The target was a nucleotidyltransferase domain protein from Methanomassiliicoccaceae.

Target sequence: MPSAKKKIYSIGELKEIVAPVAERYGVAKVYLFGSVARGDYDENSDYDFCIEPGRIQDLLALSGFFQDLRYAVGREIDLVDTKSLKPDFLNAVLSEGVIVYEE

Starting nanobody, numbered sequentially along the chain: EVQLAESGGGLVEPGGSLRLSCAASGRISSADIMGWGRQAPGKQRELVATIQSDGSTEYVDSVKGRFTISRDNAKNTVYLQMNSLKPEDTAVYYCNAMQLKDGKLTTLSWGQGTQVTVSS

Here is the predicted structure of the unmutated complex.
């Protein structure tokens, strides 16, 4: 039960944590963006993830991946997919984001 | 802020049925997705059913055809009808509320859970 926040993991640690979750759901790619990716986060920051869905094709699978990833990282997260973003925001994610999983 | 309270769990024989209820206190209308998850002993919690505000439902294969999620917005309540229960359905069942705004998925709340035990 993740009742207490875990520390913010390094990028390398995140890659190891994300991989089994992303593989289980068939996600094509996971980007980390936002304050953690920029390195300007604090103890209250959430992870911001963006995905290329791959084999995720319904909301149950997306929600399941979201909840499993949230549990795995031990902190609140936000999750978006690349197909839901407006072009300006998508460009920001692609230019500033760090790839933490790619199949 | 949505607070969720589950009820309706209990002990049931294989093949039996239970109906779980999830009463929300607060603004359930802000939840775009309601769901039921379950956590079996020694296992990670898994979502098994979801329902969107438009009534669309999805189920994992292991419960499809046996479980039915439904939503009554006037009563601010979500239900899980569980039929043909099997011992492997034994778990604590949790209600979940999520928001989907501008493509961004966030968790609003999880309930405290209700125990379902299926035993011969």
């Amino acid at each position: 039960m993740p009742s207490a926040k875990k520390k913010i993991y390094s990028i390398g640690e995140l890659k190891e944590i994300v991989a089994p979750v992303a593989e289980r759901y068939g996600v094509a790619k996971v980007y980390l963006f936002g304050s953690v990716a920029r390195g300007d986060y604090d103890e209250n920051s959430d992870y911001d993830f963006c995905i290329e869905p791959g084999r995720i094709q319904d909301l149950l699978a997306l929600s399941g991946f979201f909840q499993d990833l949230r549990y795995a990282v031990g902190r609140e997260i936000d999750l978006v997919d690349t197909k839901s973003l407006k072009p300006d925001f998508l460009n920001a994610v692609l230019s500033e984001g760090v790839i933490v999983y790619e199949e | 802020e949505v607070q969720l309270a589950e009820s309706g769990g209990g002990l049931v024989e294989p093949g039996g049925s239970l109906r779980l209820s999830c009463a929300a206190s607060g603004r359930i209308s802000s939840a775009d997705i309601m769901g039921w998850g379950r956590q079996a002993p020694g296992k990670q919690r898994e979502l098994v059913a979801t329902i969107q505000s438009d009534g669309s439902t999805e189920y994992v294969d292991s419960v499809k055809g046996r479980f039915t999620i439904s939503r009554d917005n006037a009563k601010n309540t979500v239900y899980l009808q569980m039929n043909s229960l099997k011992p492997e359905d034994t778990a604590v069942y949790y209600c979940n509320a999520m928001q989907l705004k501008d493509g961004k998925l966030t968790t609003l709340s999880w309930g405290q859970g209700t125990q379902v035990t299926v035993s011969s």

Every structure and outcome here came from a computational prediction, and none was measured in a lab.

The first candidate made the edit Q99L in the binder's CDR3, where the glutamine had no consistent contact with the target. The predicted binding call for Q99L was no change, and the starting design remained the baseline. The leucine found no partner either, which probably explained the indifference. Elsewhere, binder L100 settled against target L59, and binder L47 left target Q67.

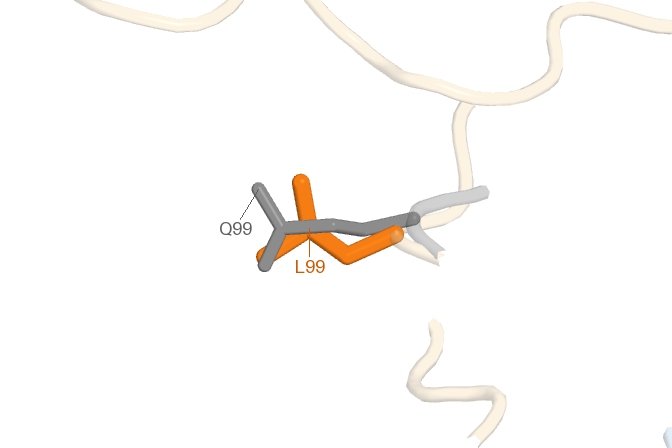
Q99L is shown with no target residue near enough to draw; close-ups show old side chains in gray, new ones in orange and target residues in blue. The close-ups each come from a single predicted structure, whose polar contacts are dashed; only those that persist from model to model count as bonds in the text.

T57A shortened a CDR2 residue that also made no lasting contact with the target. The edit boosted predicted affinity, and this candidate became the baseline. The alanine stayed out of the interface, and binder L47 lost its packing against target Q67, so the contacts did not explain the gain.

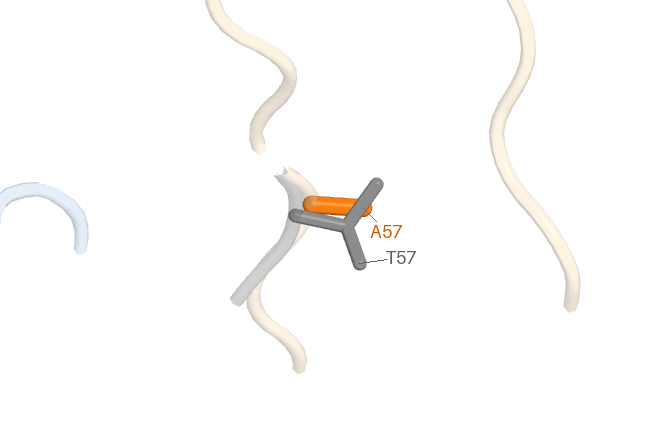
T57A is shown with no target residue within drawing range.

The next candidate paired M98I with D102G in CDR3. M98 lay against the target's helical residues S63, F66 and Q67, while D102 had no regular partner. The model expected binding to fall, and the pair was dropped. I98 kept the methionine's partners, binder T106 gained a hydrogen bond to target D78, and framework Q44 moved from target D68 and Y71 to R24. Neither edit could be singled out from this comparison.

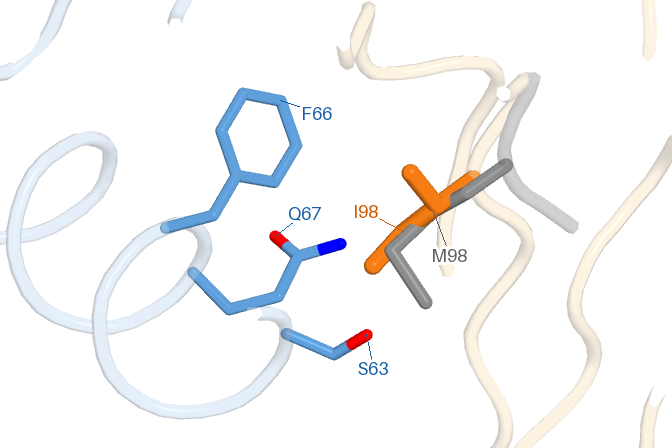
M98I is shown with target S63, F66 and Q67.

Q52F and E58M made CDR2 more hydrophobic. Binder Q52 rested on target L59, and binder E58 touched target L60 and the similarly charged D58. Predicted recognition of the target was far poorer, and the baseline stood. The variant could not be placed reliably, leaving no new contacts to interpret. Any benefit from removing the charge repulsion was apparently outweighed.

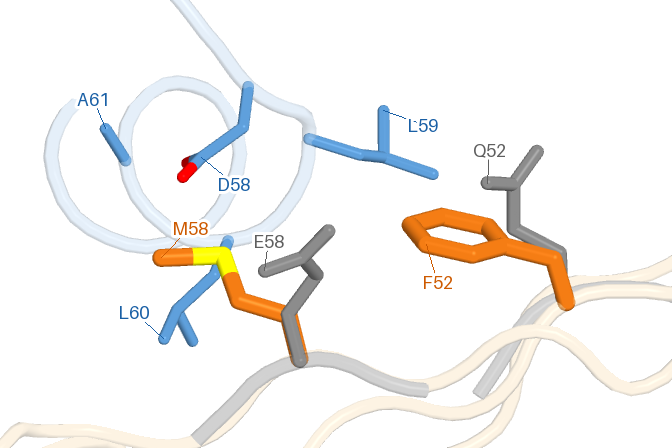
Q52F and E58M are overlaid on the baseline's pose, beside target D58, L59, L60 and A61.

L108G removed a CDR3 side chain that had no stable contact with the target. The edit kept predicted affinity about the same, so the baseline did not change. The G108 backbone formed a hydrogen bond to target R70. In the framework, Q44 let go of target D68 and Y71, and R45 no longer sat near the like charge of target R70. These gains and losses may have cancelled.

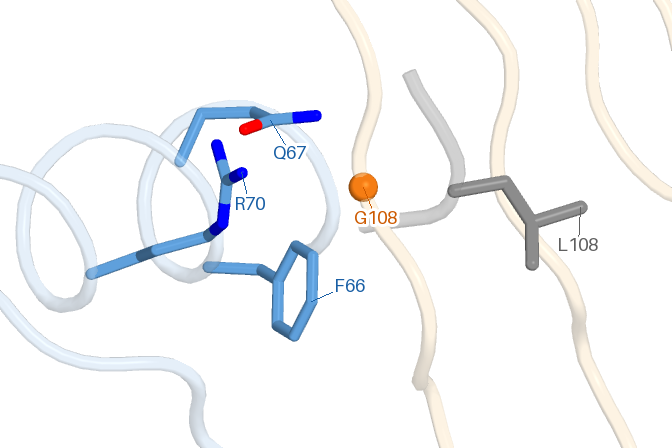
L108G is shown with target F66, Q67 and R70, with the old binder overlaid on the new pose.

Q52L, D102G and T106S came together. Binder Q52 touched target L59, D102 had no steady partner, and T106 grazed target F66 and D78. The computed binding call was a loss, and none was kept. L52 still met target L59, S106 made only glancing contacts, and binder E58 stopped packing against target D58. D102G had now appeared in two losing candidates, but never alone, so its role stayed uncertain.

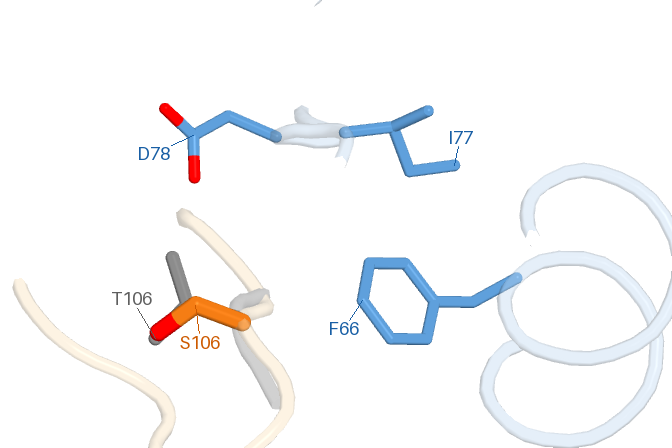
T106S is shown with target F66, I77 and D78.

Another candidate combined I33Q in CDR1 with M98F and L100A in CDR3. I33 leaned on target L59, which L100 also brushed, and M98 covered target S63, F66 and Q67. The edits severely compromised predicted affinity and were discarded. No dependable binding pose emerged. Stripping hydrophobic cover from target L59 could have been responsible, as could forcing a rigid ring against the helix.

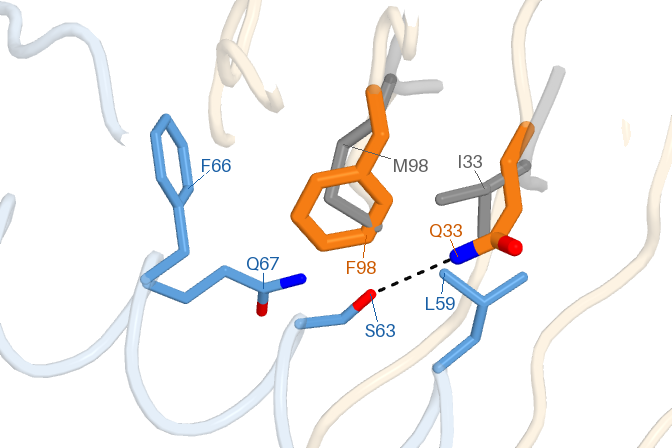
M98F and I33Q are shown with target L59, S63, F66 and Q67.

I33T and T107V changed polarity in opposite directions. Binder I33 contacted target L59, while T107 lay against target F66 and R70 and hydrogen-bonded to Q67. The model expected binding to fall sharply, and the baseline was retained. Both replacements kept their packing partners, but valine, lacking a hydroxyl, lost the hydrogen bond. That loss may have mattered in this pose, or the cost may have come from placing a polar group against target L59.

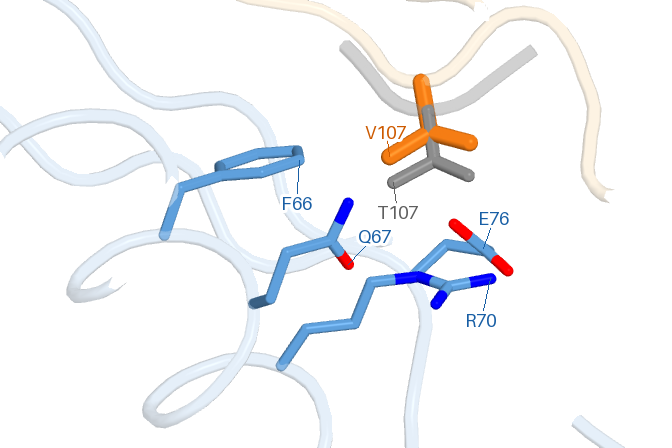
T107V is shown with target F66, Q67, R70 and E76.

G103R and L105R put two arginines into CDR3. G103 skimmed target L79, V80, D81 and S84. L105 nestled against target L62 and F66, and its backbone hydrogen-bonded to that of target L79. Modelled recognition was much poorer, and both edits were set aside. The variant had no trustworthy pose. Long, charged side chains probably fitted badly where a leucine had covered a hydrophobic patch and a glycine had needed little room.

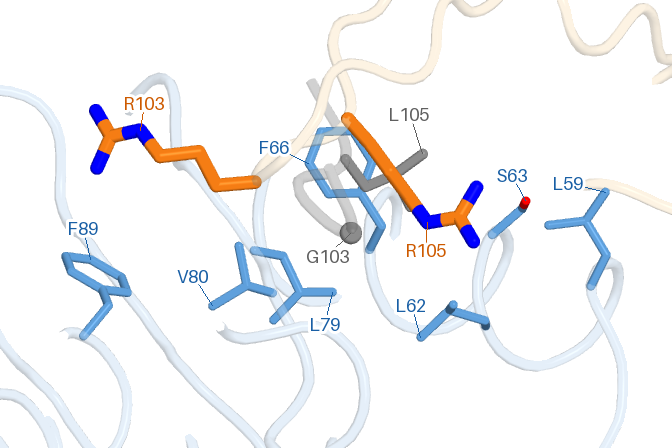
G103R and L105R are shown with target L59, L62, S63, F66, L79, V80 and F89.

M98I was then tried alone, at the position facing target S63, F66 and Q67. It lowered predicted affinity and was not adopted. Isoleucine reached the same residues, binder T106 gained a hydrogen bond to target D78, and binder R45 moved clear of target R70. Those contacts offered no obvious reason for a loss, but the result showed that M98I could hurt this baseline without D102G.

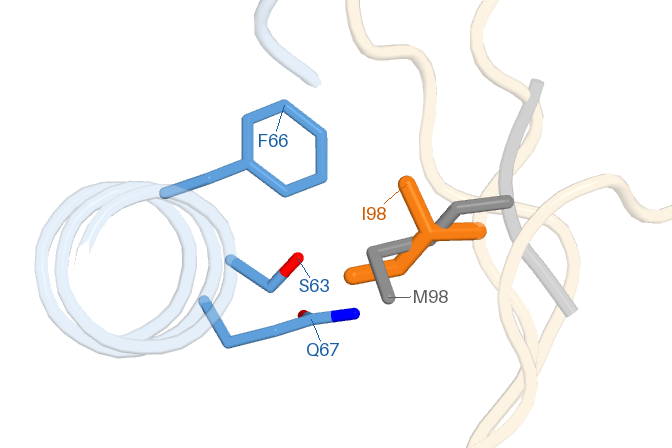
The single edit M98I is shown beside target S63, F66 and Q67.

T50Y in CDR2 was paired with L100D in CDR3. T50 sat against target L60, and L100 lightly touched target L59. The predicted binding call was a large loss, leaving the baseline in place. The model could not settle on a reliable complex. Tyrosine may have been too bulky for the threonine's site, or aspartate may have been poorly suited to a spot beside a leucine.

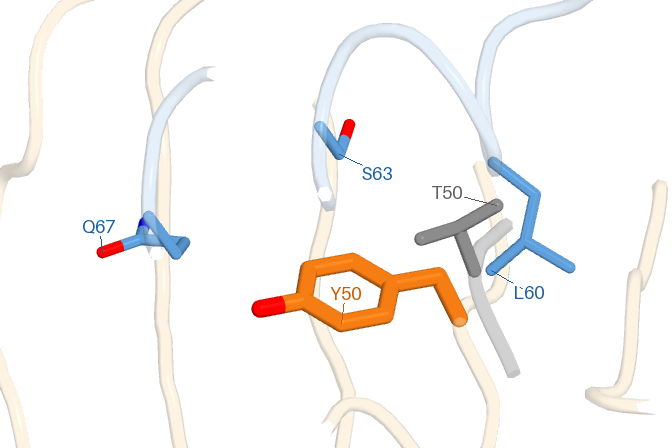
T50Y is shown with target L60, S63 and Q67.

A31D in CDR1 was combined with M98I and L108G. Of the original residues, only M98 had steady contacts, with target S63, F66 and Q67. The combination boosted predicted affinity, and all three edits joined T57A in the baseline. D31 found no partner, I98 kept the helix contacts, and the G108 backbone bonded to target R70. Binder T106 bonded to target D78, while framework Q44 left target D68 and Y71 and framework R45 left target R70. Alone, M98I had lost and L108G had been neutral, so the gain presumably came from A31D or from the edits acting together.

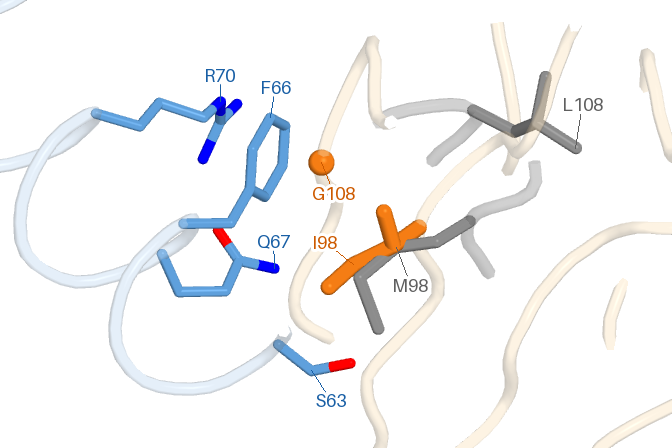
M98I and L108G are shown with target S63, F66, Q67 and R70.

Y59V replaced a CDR2 tyrosine that only brushed target L60. The model expected binding to hold, and the baseline kept its tyrosine. Valine made the same faint contact, suggesting that the aromatic ring contributed little to the interface.

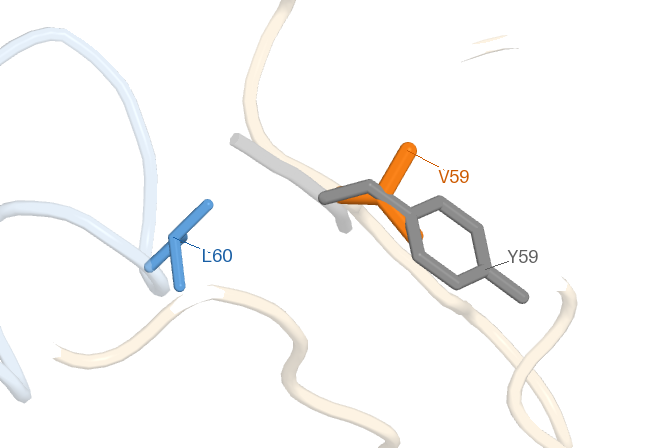
Binder Y59V is shown with target L60.

L100Y and T107D both altered CDR3. In this baseline, L100 had no persistent contact, and T107 merely grazed target F66, E76 and I77. Predicted recognition of the target was better, and both edits were carried forward. Y100 packed against target L59, binder E58 gained packing with target L60, and binder T106 traded its hydrogen bond to target D78 for packing. D107 sat near the like charge of target E76, ordinarily a liability. Extra cover on target L59 was a plausible source of the gain, although the edits were not tested separately.

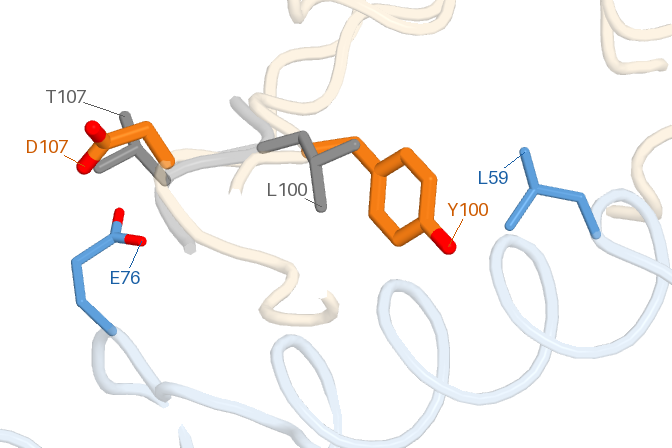
L100Y and T107D are shown with target L59 and E76.

D107P and S109T changed the far end of CDR3, where D107 lay near target E76 and S109 skimmed target Q67 and R70. The pair lowered predicted affinity greatly and was rejected. P107 packed against target F66, E76 and I77, while T109 had no steady contact. Binder Q44 and N96 gained hydrogen bonds, but G108 lost its backbone bond to target R70 and T106 its packing against target D78. Proline may have constrained the loop in a way that the added contacts could not repay, though S109T could have shared the blame.

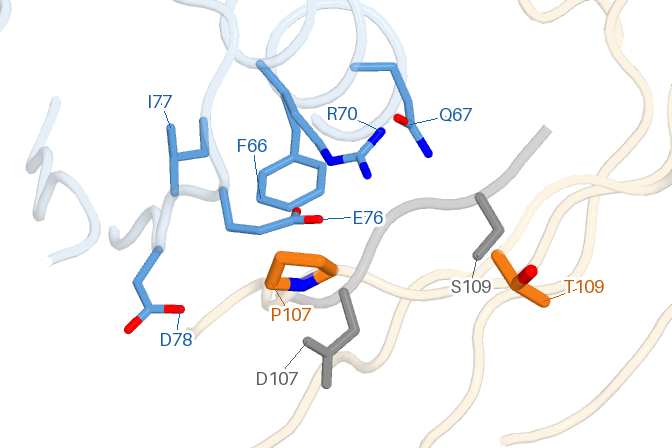
D107P and S109T are shown with target F66, Q67, R70, E76, I77 and D78.

The next candidate carried T50Y, Y59D and I98L. Binder T50 rested on target L60, binder Y59 grazed it, and I98 met target S63, F66 and Q67. The computed binding call was a heavy loss, and the baseline stayed. Y50 reached target L60 and S63, while D59 and L98 kept their predecessors' partners. Binder A97 gained a backbone bond to target Q67, but framework V60 lost contact with target L60. Both candidates containing T50Y had fared very badly, consistent with crowding there, though neither isolated it.

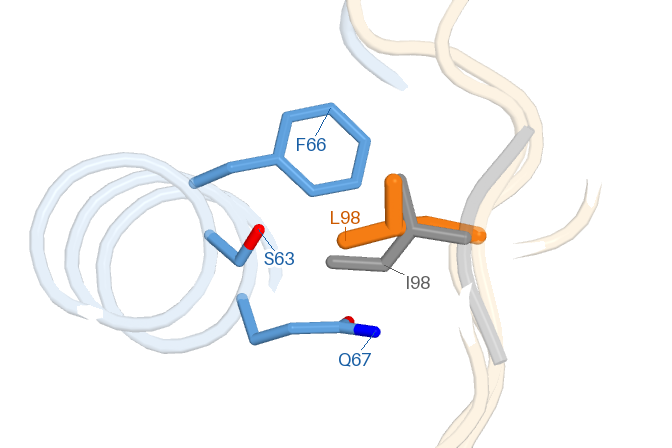
I98L is shown with target S63, F66 and Q67.

D107Y and G108A replaced the aspartate near target E76 and the glycine whose backbone bonded to target R70. The edits compromised predicted affinity and were not kept. Y107 only brushed target F66 and E76, A108 packed against target R70 without the backbone bond, and binder N96 bonded to target Q67. Leucine at 108 had also lacked the R70 bond, so it may have required a backbone shape that glycine adopts more easily.

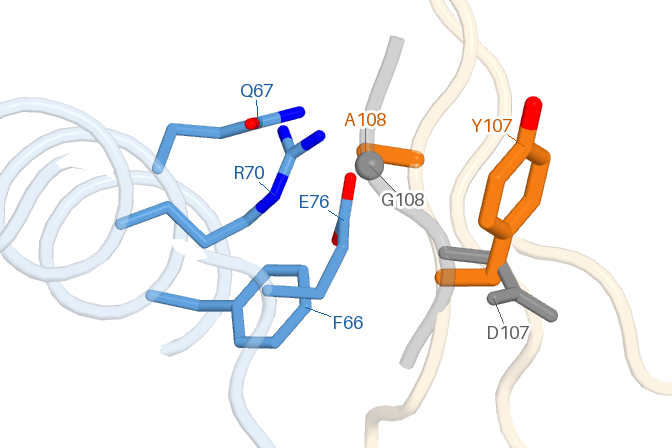
D107Y and G108A are shown with target F66, Q67, R70 and E76.

K104P replaced a CDR3 lysine that lay along target D78 and V80 and formed a salt bridge with D78. The model expected binding to fall steeply, and the lysine stayed. Proline kept only the V80 contact. Binder E58, Y100 and T106 also lost their packing against target L60, L59 and D78, respectively, although T106 gained a hydrogen bond to D78. The missing charge and a distorted loop were both plausible causes.

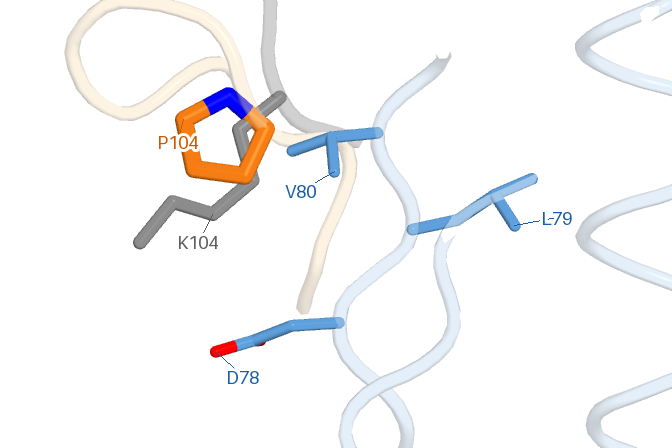
K104P is shown with target D78, L79 and V80.

The best design overall carried A31D, T57A, I98 from M98I, L100Y, T107D and L108G. It was predicted to bind far better than the starting nanobody, with a confidently modelled interface.

Final sequence: EVQLAESGGGLVEPGGSLRLSCAASGRISSDDIMGWGRQAPGKQRELVATIQSDGSAEYVDSVKGRFTISRDNAKNTVYLQMNSLKPEDTAVYYCNAIQYKDGKLTDGSWGQGTQVTVSS

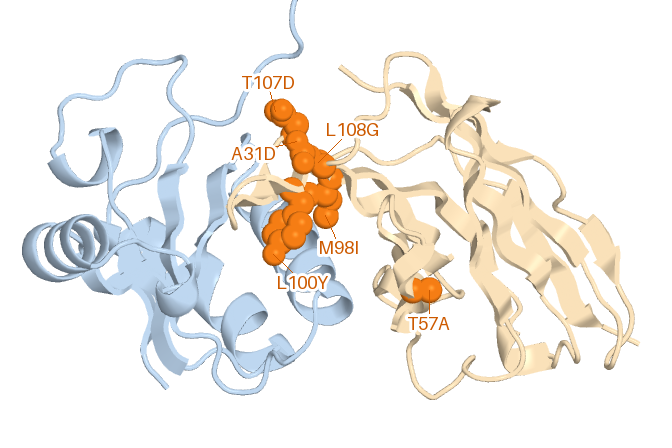
The final complex is shown with the target in pale blue, the binder in pale orange and the side chains that differ from the start as orange spheres.

The predictions favored a binder that covered the target's helical face from L59 to R70 and ran CDR3 along the strand at D78 to V80. Binder I33, Q52 and Y100 gathered around target L59, while the small T50, together with E58 and V60, met target L60. An aliphatic side chain at binder position 98 covered target S63, F66 and Q67, flanked by framework L47 and W110. Isoleucine there was favored only when it arrived with A31D and L108G. Further along CDR3, the preferred design had a positive K104 for target D78, a hydrophobic L105 for target L62 and F66 with a backbone bond to L79, and a glycine at 108 whose backbone reached target R70. Away from the interface, alanine at binder position 57 helped for no visible reason, and positions 59 and 99 each tolerated the one substitution tested alone.

The predictions most directly disfavored proline at binder position 104. They also went against candidates with polar residues at 33, tyrosine at 50, hydrophobic replacements at 52, glycine at 102, arginines at 103 and 105, or proline at 107, although each came with other edits. Adding contacts or removing a like-charge pairing did not reliably improve predicted binding, and the favored designs preserved both the hydrophobic cover on the helix and the CDR3 contacts along the strand.